Designing a minibinder for a Nocardia MarR family regulator

The target is a MarR family transcriptional regulator from Nocardia, a winged helix-turn-helix protein. Its site is a largely helical surface, with a hydrophobic patch at one end and charged and polar residues toward the other. All structures and binding outcomes here come from computation, not experiment.

Target sequence: MSTTGDHTHIGLNEHPTFLLAQLGVHTTEQFAARLGPLGIQPRHVAVLSTLLDRDGLSQQQLCESLHIHRNVMVGMVDDLERRGLVERKKHPVQRRAHALHVLPAGQQLLREAERILDTYEAELLDAFETEERRSLLDLLQRLGVRSGVRAASNPDRGACAAGDPAHD

Starting binder, 85 residues: GSEEIAEEIKREISENVENYNFDDVSEAKFNHLKIYVRFMKPHLSDEDKQRIIDTLDKYIAELEKEGKYGELIDFLKDLKEILLS

In silico complex, binder last:
């Protein structure tokens, strides 16, 4: 993997923010490629996961929660509904809004996507010891909270990393 | 130097615009490019910053004619703001 030009003299690889951006591209590419056989993108996984956690959100609430442009969200929700993965129902309080619900097929697809992500993550982190992985997770979570980072392009690692060694 | 950095940034802009697929990978690549430009800005001459801005303005104008590239146009405007700030 090549570096870009003569930028090494300014120490880009010594800046966590630059490294996070590079790794963000790499992990997004790997995630998207591995989800290809399921016919969904990482942002579809984010939508399904968010609705499973917060059933009945409107499209507007999803856009706000995931920081996804409305035009993109409309297309994604239409596609998920067409595929029988989510359904729209009349909102119980807001008469002009629809509440979105994940259907059983959508839950199954999300479980398959999460297994794929868990496998990729295990491969990515293979060289690190358990304590290093825990430290990395802690640092990233703390950065995410301080920065207001959404899970729109990063699947919920807590759910994906449910391979908790506490099971004896 | 400055000129070489500017040419690399212009090449990255062109590649990301030409390959934009309205997907997570395209977004991640543009976000990386924004961070890269932020780091490289102090190493660019005013002349080379303007050359990059001219490239951004050309793409923005072309894309605005088509009406469906709002997300990409927003990204290009973000890059321009970084260079002007």
């Amino acid at each position: 993997m090549s570096t870009t030009g003569d930028h090494t003299h300014i120490g880009l690889n010594e800046h966590p923010t630059f490294l996070l951006a590079q790794l963000g591209v790499h992990t997004t590419e790997q995630f998207a490629a591995r989800l290809g056989p399921l016919g969904i993108q990482p942002r579809h996984v984010a939508v399904l996961s968010t609705l499973l956690d917060r059933d009945g959100l409107s499209q507007q609430q999803l856009c706000e929660s995931l920081h996804i442009h409305r035009n993109v969200m409309v297309g994604m929700v239409d596609d998920l509904e067409r595929r029988g993965l989510v359904e729209r129902k009349k909102h119980p309080v807001q008469r002009r809004a629809h509440a979105l619900h994940v259907l059983p097929a959508g839950q199954q697809l999300l479980r398959e996507a999460e297994r794929i992500l868990d496998t990729y993550e295990a491969e990515l982190l293979d060289a690190f010891e358990t304590e290093e992985r825990r430290s990395l997770l802690d640092l990233l979570q703390r950065l995410g909270v301080r920065s207001g980072v959404r899970a729109a392009s990063n699947p919920d690692r807590g759910a994906c990393a449910a391979g908790d060694p506490a099971h004896d | 130097g400055s000129e070489e950095i500017a040419e690399e940034i212009k090449r990255e802009i062109s590649e990301n615009v030409e390959n934009y697929n309205f997907d997570d990978v395209s977004e991640a690549k543009f976000n990386h490019l924004k961070i890269y430009v932020r780091f490289m800005k102090p190493h660019l001459s005013d002349e080379d910053k303007q050359r990059i801005i001219d490239t951004l303005d050309k793409y923005i104008a072309e894309l605005e004619k088509e009406g469906k590239y709002g997300e990409l146009i927003d990204f290009l405007k973000d890059l321009k703001e970084i260079l002007l700030s």

The binder initially lays its second helix along the site, from target Ile10, Leu12 and Phe18, past Ala21 and Val25, to Arg43. Each round modifies the current lead, the best design so far, and is judged against it.

Q: Is Glu8→Asp/Lys29→Leu/Tyr36→Asn predicted to make the binder less effective? Binder Glu8 has no steady contact, Lys29 touches target Val25 and forms a salt bridge with Glu29, and Tyr36 rests on target Leu12 and Phe18.

A: Yes, far less effective, and the lead stands. No reliable bound arrangement emerges. Losing the salt bridge or placing polar asparagine on a hydrophobic patch could each be responsible.

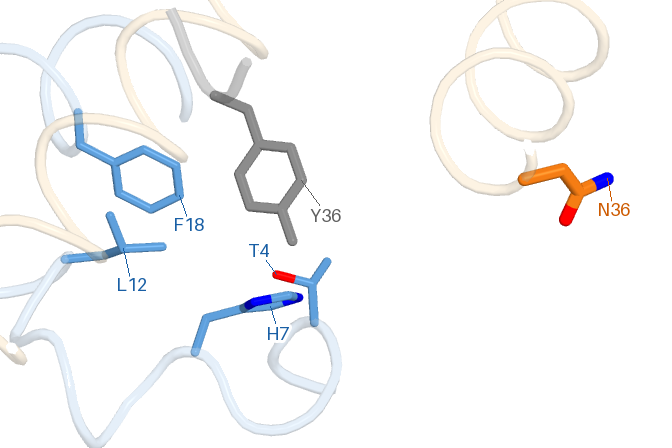
Tyr36→Asn with target Leu12 and Phe18; in the close-ups, old side chains are gray, new ones orange and target residues blue. Dashes in these pictures mark polar contacts in a single prediction; some don't hold up in repeat predictions, and the text doesn't count them.

Q: Does Glu8→Arg/Asp24→Asn/Lys29→Ile strengthen the predicted hold on the target? Binder Glu8 and Lys29 sit as before, while Asp24 touches target Pro42 and grips Arg43 through a salt bridge and a hydrogen bond to its backbone.

A: No, modelled binding gets much weaker, and the variant is dropped. Its placement is uncertain. Removing two salt bridges at once is a plausible cause, though neither loss is tested alone.

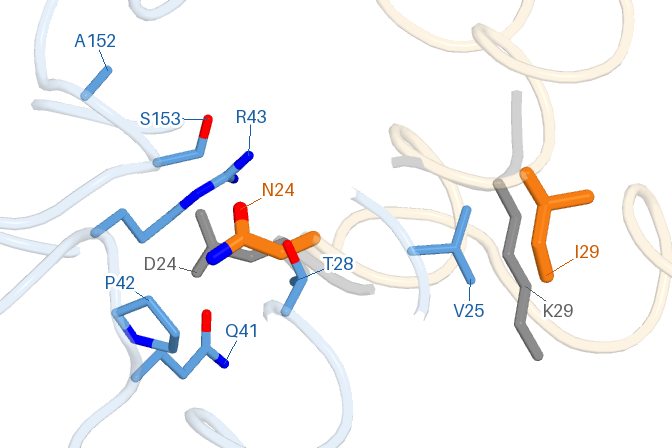
Asp24→Asn/Lys29→Ile with target Val25, Thr28, Pro42 and Arg43.

Q: Is the Glu8→His/Tyr36→Met/Phe39→Ile variant a weaker or stronger predicted partner? Binder Glu8 lacks a steady contact, Tyr36 covers target Leu12 and Phe18, and Phe39 meets those two and His15.

A: Apparently neither, so the lead stays. Binder His8 reaches target His7, Met36 keeps only Phe18, Ile39 retains all of phenylalanine's partners, and Ile35 gains Thr17. Nonaromatic hydrophobic side chains seem adequate on this patch.

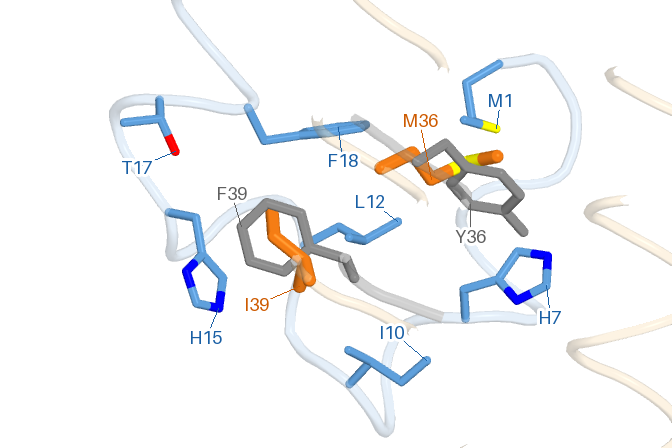
Phe39→Ile/Tyr36→Met with target Leu12, His15, Thr17 and Phe18.

Q: Is His32→Gln/Phe39→Ile/Ser45→Thr expected to render the binder less effective? Binder His32 lies against target Phe18, Ala21, Gln22 and Val25, Phe39 against Leu12, His15 and Phe18, and loop residue Ser45 has no steady contact.

A: No, more effective in the prediction, and all three carry into a new lead. The binder shifts on the target. Gln32 trades target Phe18 for Met1, Ile39 keeps its partners, and Thr45 stays uninvolved. Binder Glu12 and Leu33 also reach Met1, and Ile35 adds Thr17. Flexible glutamine and smaller isoleucine may let the helix settle better, but the credit cannot be divided.

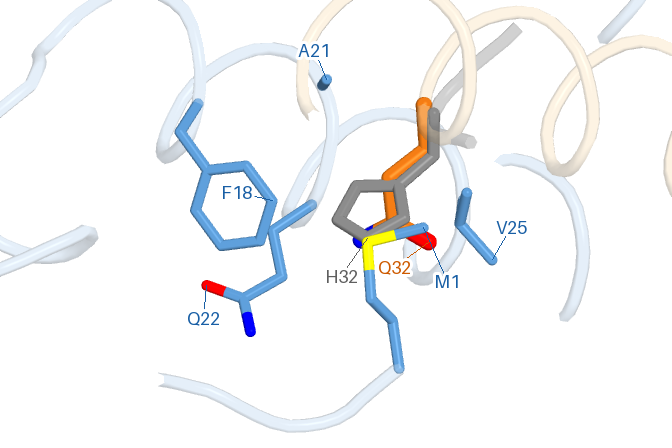
His32→Gln with target Met1, Phe18, Ala21, Gln22 and Val25.

Q: Does Phe22→Tyr/Asp23→Tyr/Asp74→Glu strengthen modelled binding? In a binder loop, the backbone of Phe22 hydrogen-bonds to target Arg43, and Asp23 grazes Gln41 and Arg43. Asp74, on the fourth helix, just brushes target His69.

A: No, predicted binding gets far weaker, with no dependable placement, and the lead holds. Added bulk and a lost negative charge may disturb the loop beside Arg43.

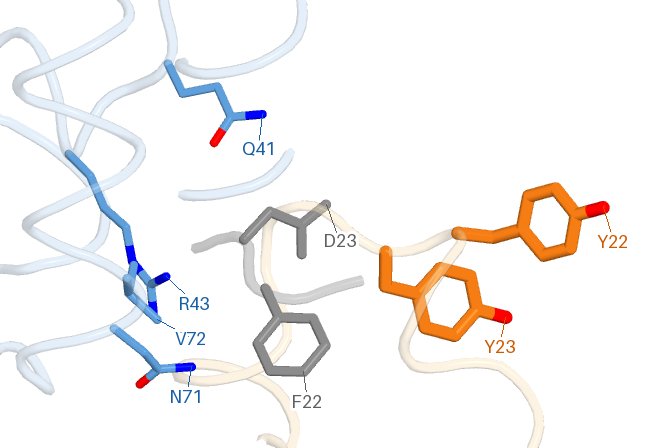
Asp23→Tyr/Phe22→Tyr with target Gln41, Arg43 and Asn71.

Q: Is the Phe22→Glu variant a weaker or stronger predicted partner? Only this loop residue changes, whose backbone bonds to target Arg43.

A: Much weaker, it appears, and it is set aside. No convincing complex forms. Glutamate could make the same backbone bond, so the contacts do not explain the loss. Perhaps another negative charge beside binder Asp23 and Asp24 unsettles the loop.

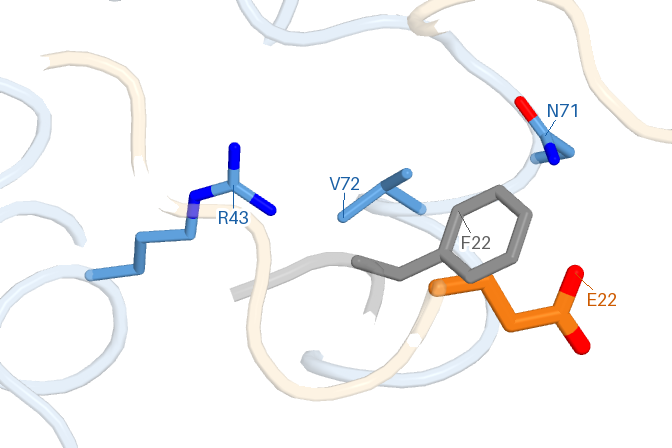
Phe22→Glu with target Arg43, Asn71 and Val72.

Q: Is Ala28→Thr/His43→Asn/Gly70→Asp predicted to make the binder less effective? Binder Ala28 nestles against target Val25 and Thr28, His43 touches Ile10, and Gly70 skims His69.

A: Yes, far less effective, leaving the lead unchanged. The binding arrangement becomes uncertain. Two very small residues grow at the interface, so crowding is a reasonable guess.

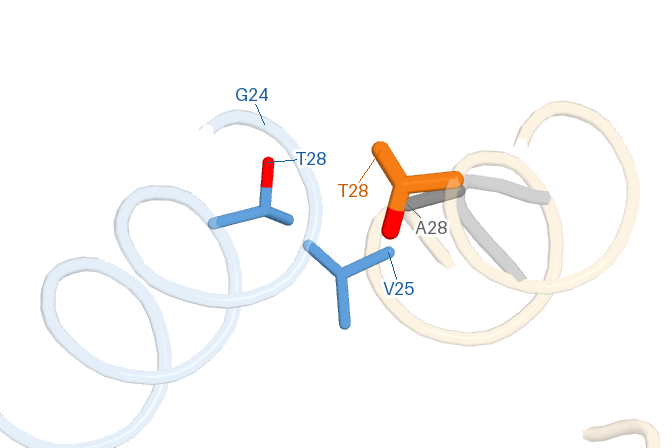
Ala28→Thr with target Gly24, Val25 and Thr28.

Q: Does Glu8→Trp/Phe22→Val/Tyr36→Trp strengthen the computed hold? Binder Glu8 has no steady partner, Phe22 makes its backbone bond to target Arg43, and Tyr36 now touches Met1, Leu12 and Phe18.

A: No, predicted binding gets much weaker, and none is kept. The model cannot place the binder reliably. Tryptophan may be too large at 36, or branched valine may strain the loop.

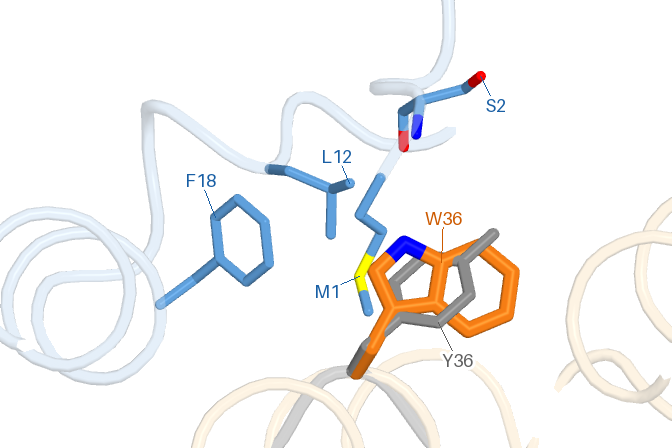
Tyr36→Trp with target Met1, Leu12 and Phe18.

Q: Is the Ala28→Arg/Gln32→Ile/Leu33→Ile variant a weaker or stronger predicted partner? Binder Ala28 faces target Val25 and Thr28, Gln32 touches Met1, Ala21, Gln22 and Val25, and Leu33 touches Met1.

A: Far weaker, it appears, so the lead remains. No trustworthy complex results. Arginine probably struggles to fit where alanine sits, although the isoleucines could also disturb the packing.

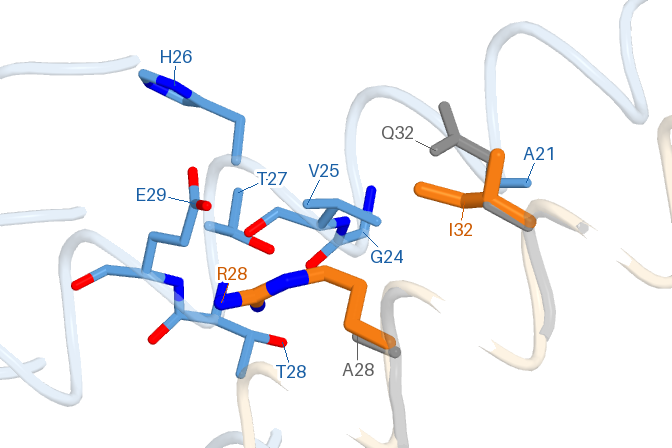
Gln32→Ile/Ala28→Arg with target Ala21, Gly24, Val25 and Thr28.

Q: Is Glu12→Met/Phe22→Leu/Asp23→Tyr expected to render the binder less effective? Binder Glu12 contacts target Met1, Phe22 bonds through its backbone to Arg43, and Asp23 lightly touches Gln41 and Arg43.

A: Yes, much less effective in the model, and it is discarded. Its position is unresolved. Both variants with Tyr23 fare badly, but both also alter position 22 and another site, so the cause stays open.

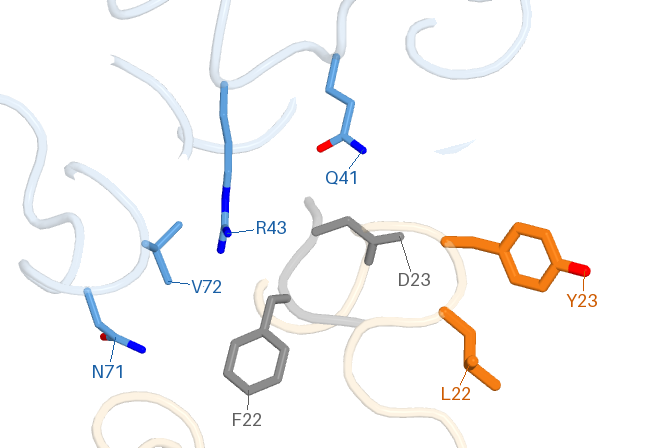
Asp23→Tyr/Phe22→Leu with target Gln41, Arg43 and Asn71.

Q: Does Arg11→Glu/Phe22→Gly/Tyr36→Ile strengthen predicted binding? Binder Arg11 has no steady contact, Phe22 supplies the backbone bond to target Arg43, and Tyr36 meets Met1, Leu12 and Phe18.

A: No, modelled binding stays roughly where it was, and the lead is retained. Glu11 remains uninvolved, Gly22 preserves the backbone bond, and Ile36 touches only Phe18. Binder Gln32 and Leu33 lose target Met1. The ring at 22 thus seems dispensable in this combination, perhaps because glycine readily adopts the loop's shape.

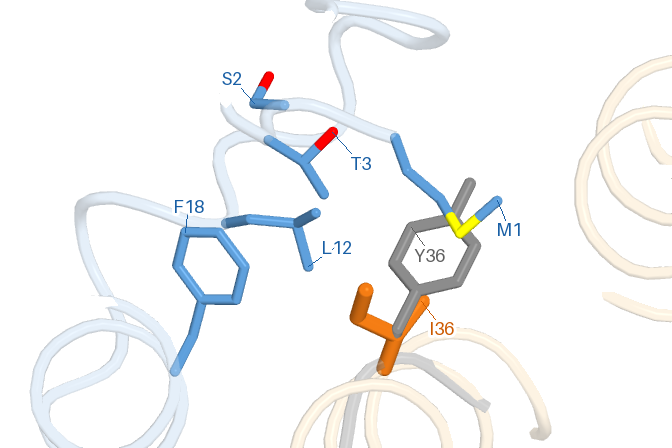
Tyr36→Ile with target Met1, Leu12 and Phe18.

Q: Is the Glu27→Gln/Ile35→Val/Tyr36→Val variant a weaker or stronger predicted partner? Binder Glu27 forms a salt bridge with target Arg43, Ile35 lies on Thr17, Phe18 and Ala21, and Tyr36 on Met1, Leu12 and Phe18.

A: Stronger, it appears, and it becomes the current lead. Gln27 hydrogen-bonds to Arg43, Val35 keeps isoleucine's partners, and Val36 touches just Phe18. Compact hydrophobic side chains may fit better around that ring, while glutamine keeps a polar link to the arginine. No substitution can be credited alone.

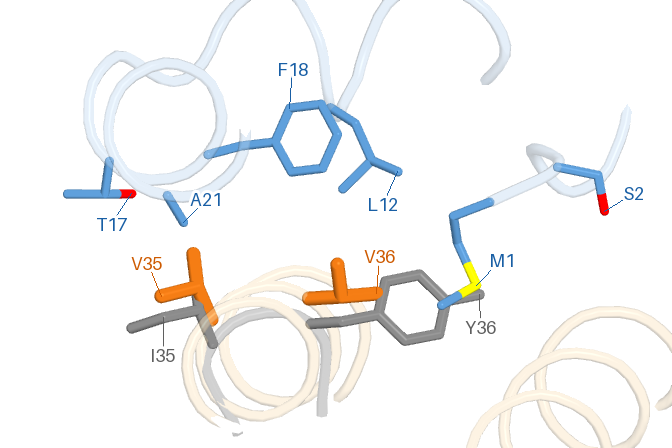
Ile35→Val/Tyr36→Val with target Leu12, Thr17, Phe18 and Ala21.

Q: Is Glu12→Phe/Asp24→Leu/Ala28→Glu predicted to make the binder less effective? Binder Glu12 now only grazes target Met1, Asp24 touches Pro42 and bonds to Arg43, and Ala28 sits against Val25 and Thr28.

A: Yes, far less effective, and the lead survives. No credible placement is found. Leucine cannot reproduce aspartate's polar bonds, and glutamate probably crowds alanine's space; either might suffice.

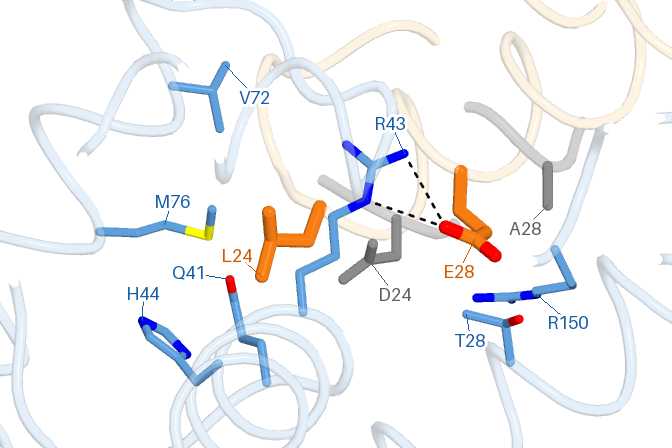
Asp24→Leu/Ala28→Glu with target Thr28, Gln41 and Arg43.

Q: Does Ser14→Asp strengthen the modelled hold on the target? Ser14, in the binder's first helix, has no steady target contact.

A: Yes, it strengthens predicted binding and is carried forward. Asp14 has no steady target contact either, so the contacts offer no explanation. An indirect effect on the binder's shape or charge is possible.

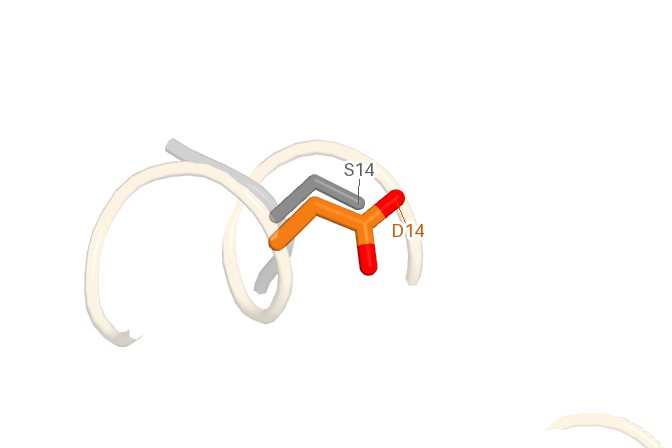
Ser14→Asp, with no target residue close enough to be drawn.

Q: Is the Glu12→Met/Phe22→Glu/Met40→Leu variant a weaker or stronger predicted partner? Binder Glu12 now lacks a steady contact, Phe22 keeps its backbone bond to target Arg43, and Met40 covers Ile10 and Leu12.

A: Much weaker, it appears, and the lead stands. The complex is again uncertain. Glu22 was damaging by itself and is the likeliest cause, so little can be concluded about Met12 or Leu40.

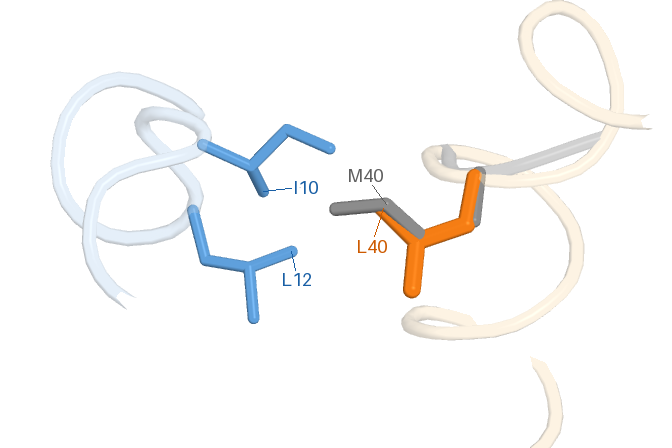
Met40→Leu with target Ile10 and Leu12.

The best design overall carries Ser14→Asp/Glu27→Gln/His32→Gln/Ile35→Val/Tyr36→Val/Phe39→Ile/Ser45→Thr. It is predicted to bind far better than the starting design, with a confidently modelled interface.

Final binder: GSEEIAEEIKREIDENVENYNFDDVSQAKFNQLKVVVRIMKPHLTDEDKQRIIDTLDKYIAELEKEGKYGELIDFLKDLKEILLS

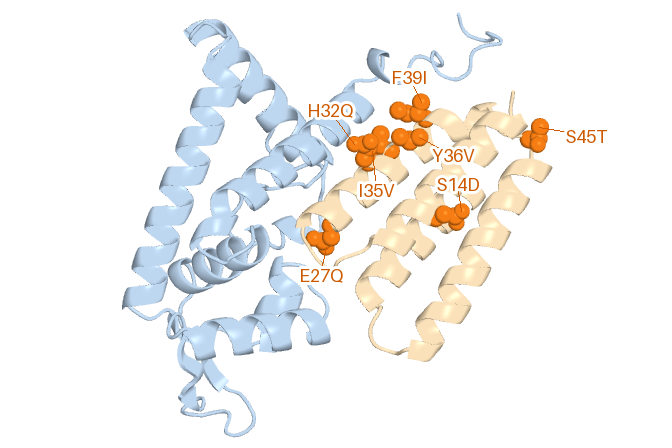
The whole final complex, with the target pale blue, the binder pale orange and side chains that differ from the start as orange spheres.

The predictions favor a second helix with compact hydrophobic side chains at binder positions 35, 36 and 39 around target Phe18, and Met40 over target Ile10 and Leu12. In the middle, they favor Gln32 and a small Ala28 against target Val25, with binder Val25 and Lys29 packing alongside. Target Arg43 suits polar partners: binder Asp24, Gln27, Glu71 and the backbone of residue 22. Binder Gly70 and Asp74 add hydrogen bonds to target His69, and Asp14 helps for reasons unknown.

The clearest thing to avoid is glutamate at binder position 22. The predictions also disfavor enlarging Ala28, replacing Asp24 or Lys29, tyrosine at 23, and asparagine or tryptophan at 36, although each of those warnings rests on variants with several substitutions.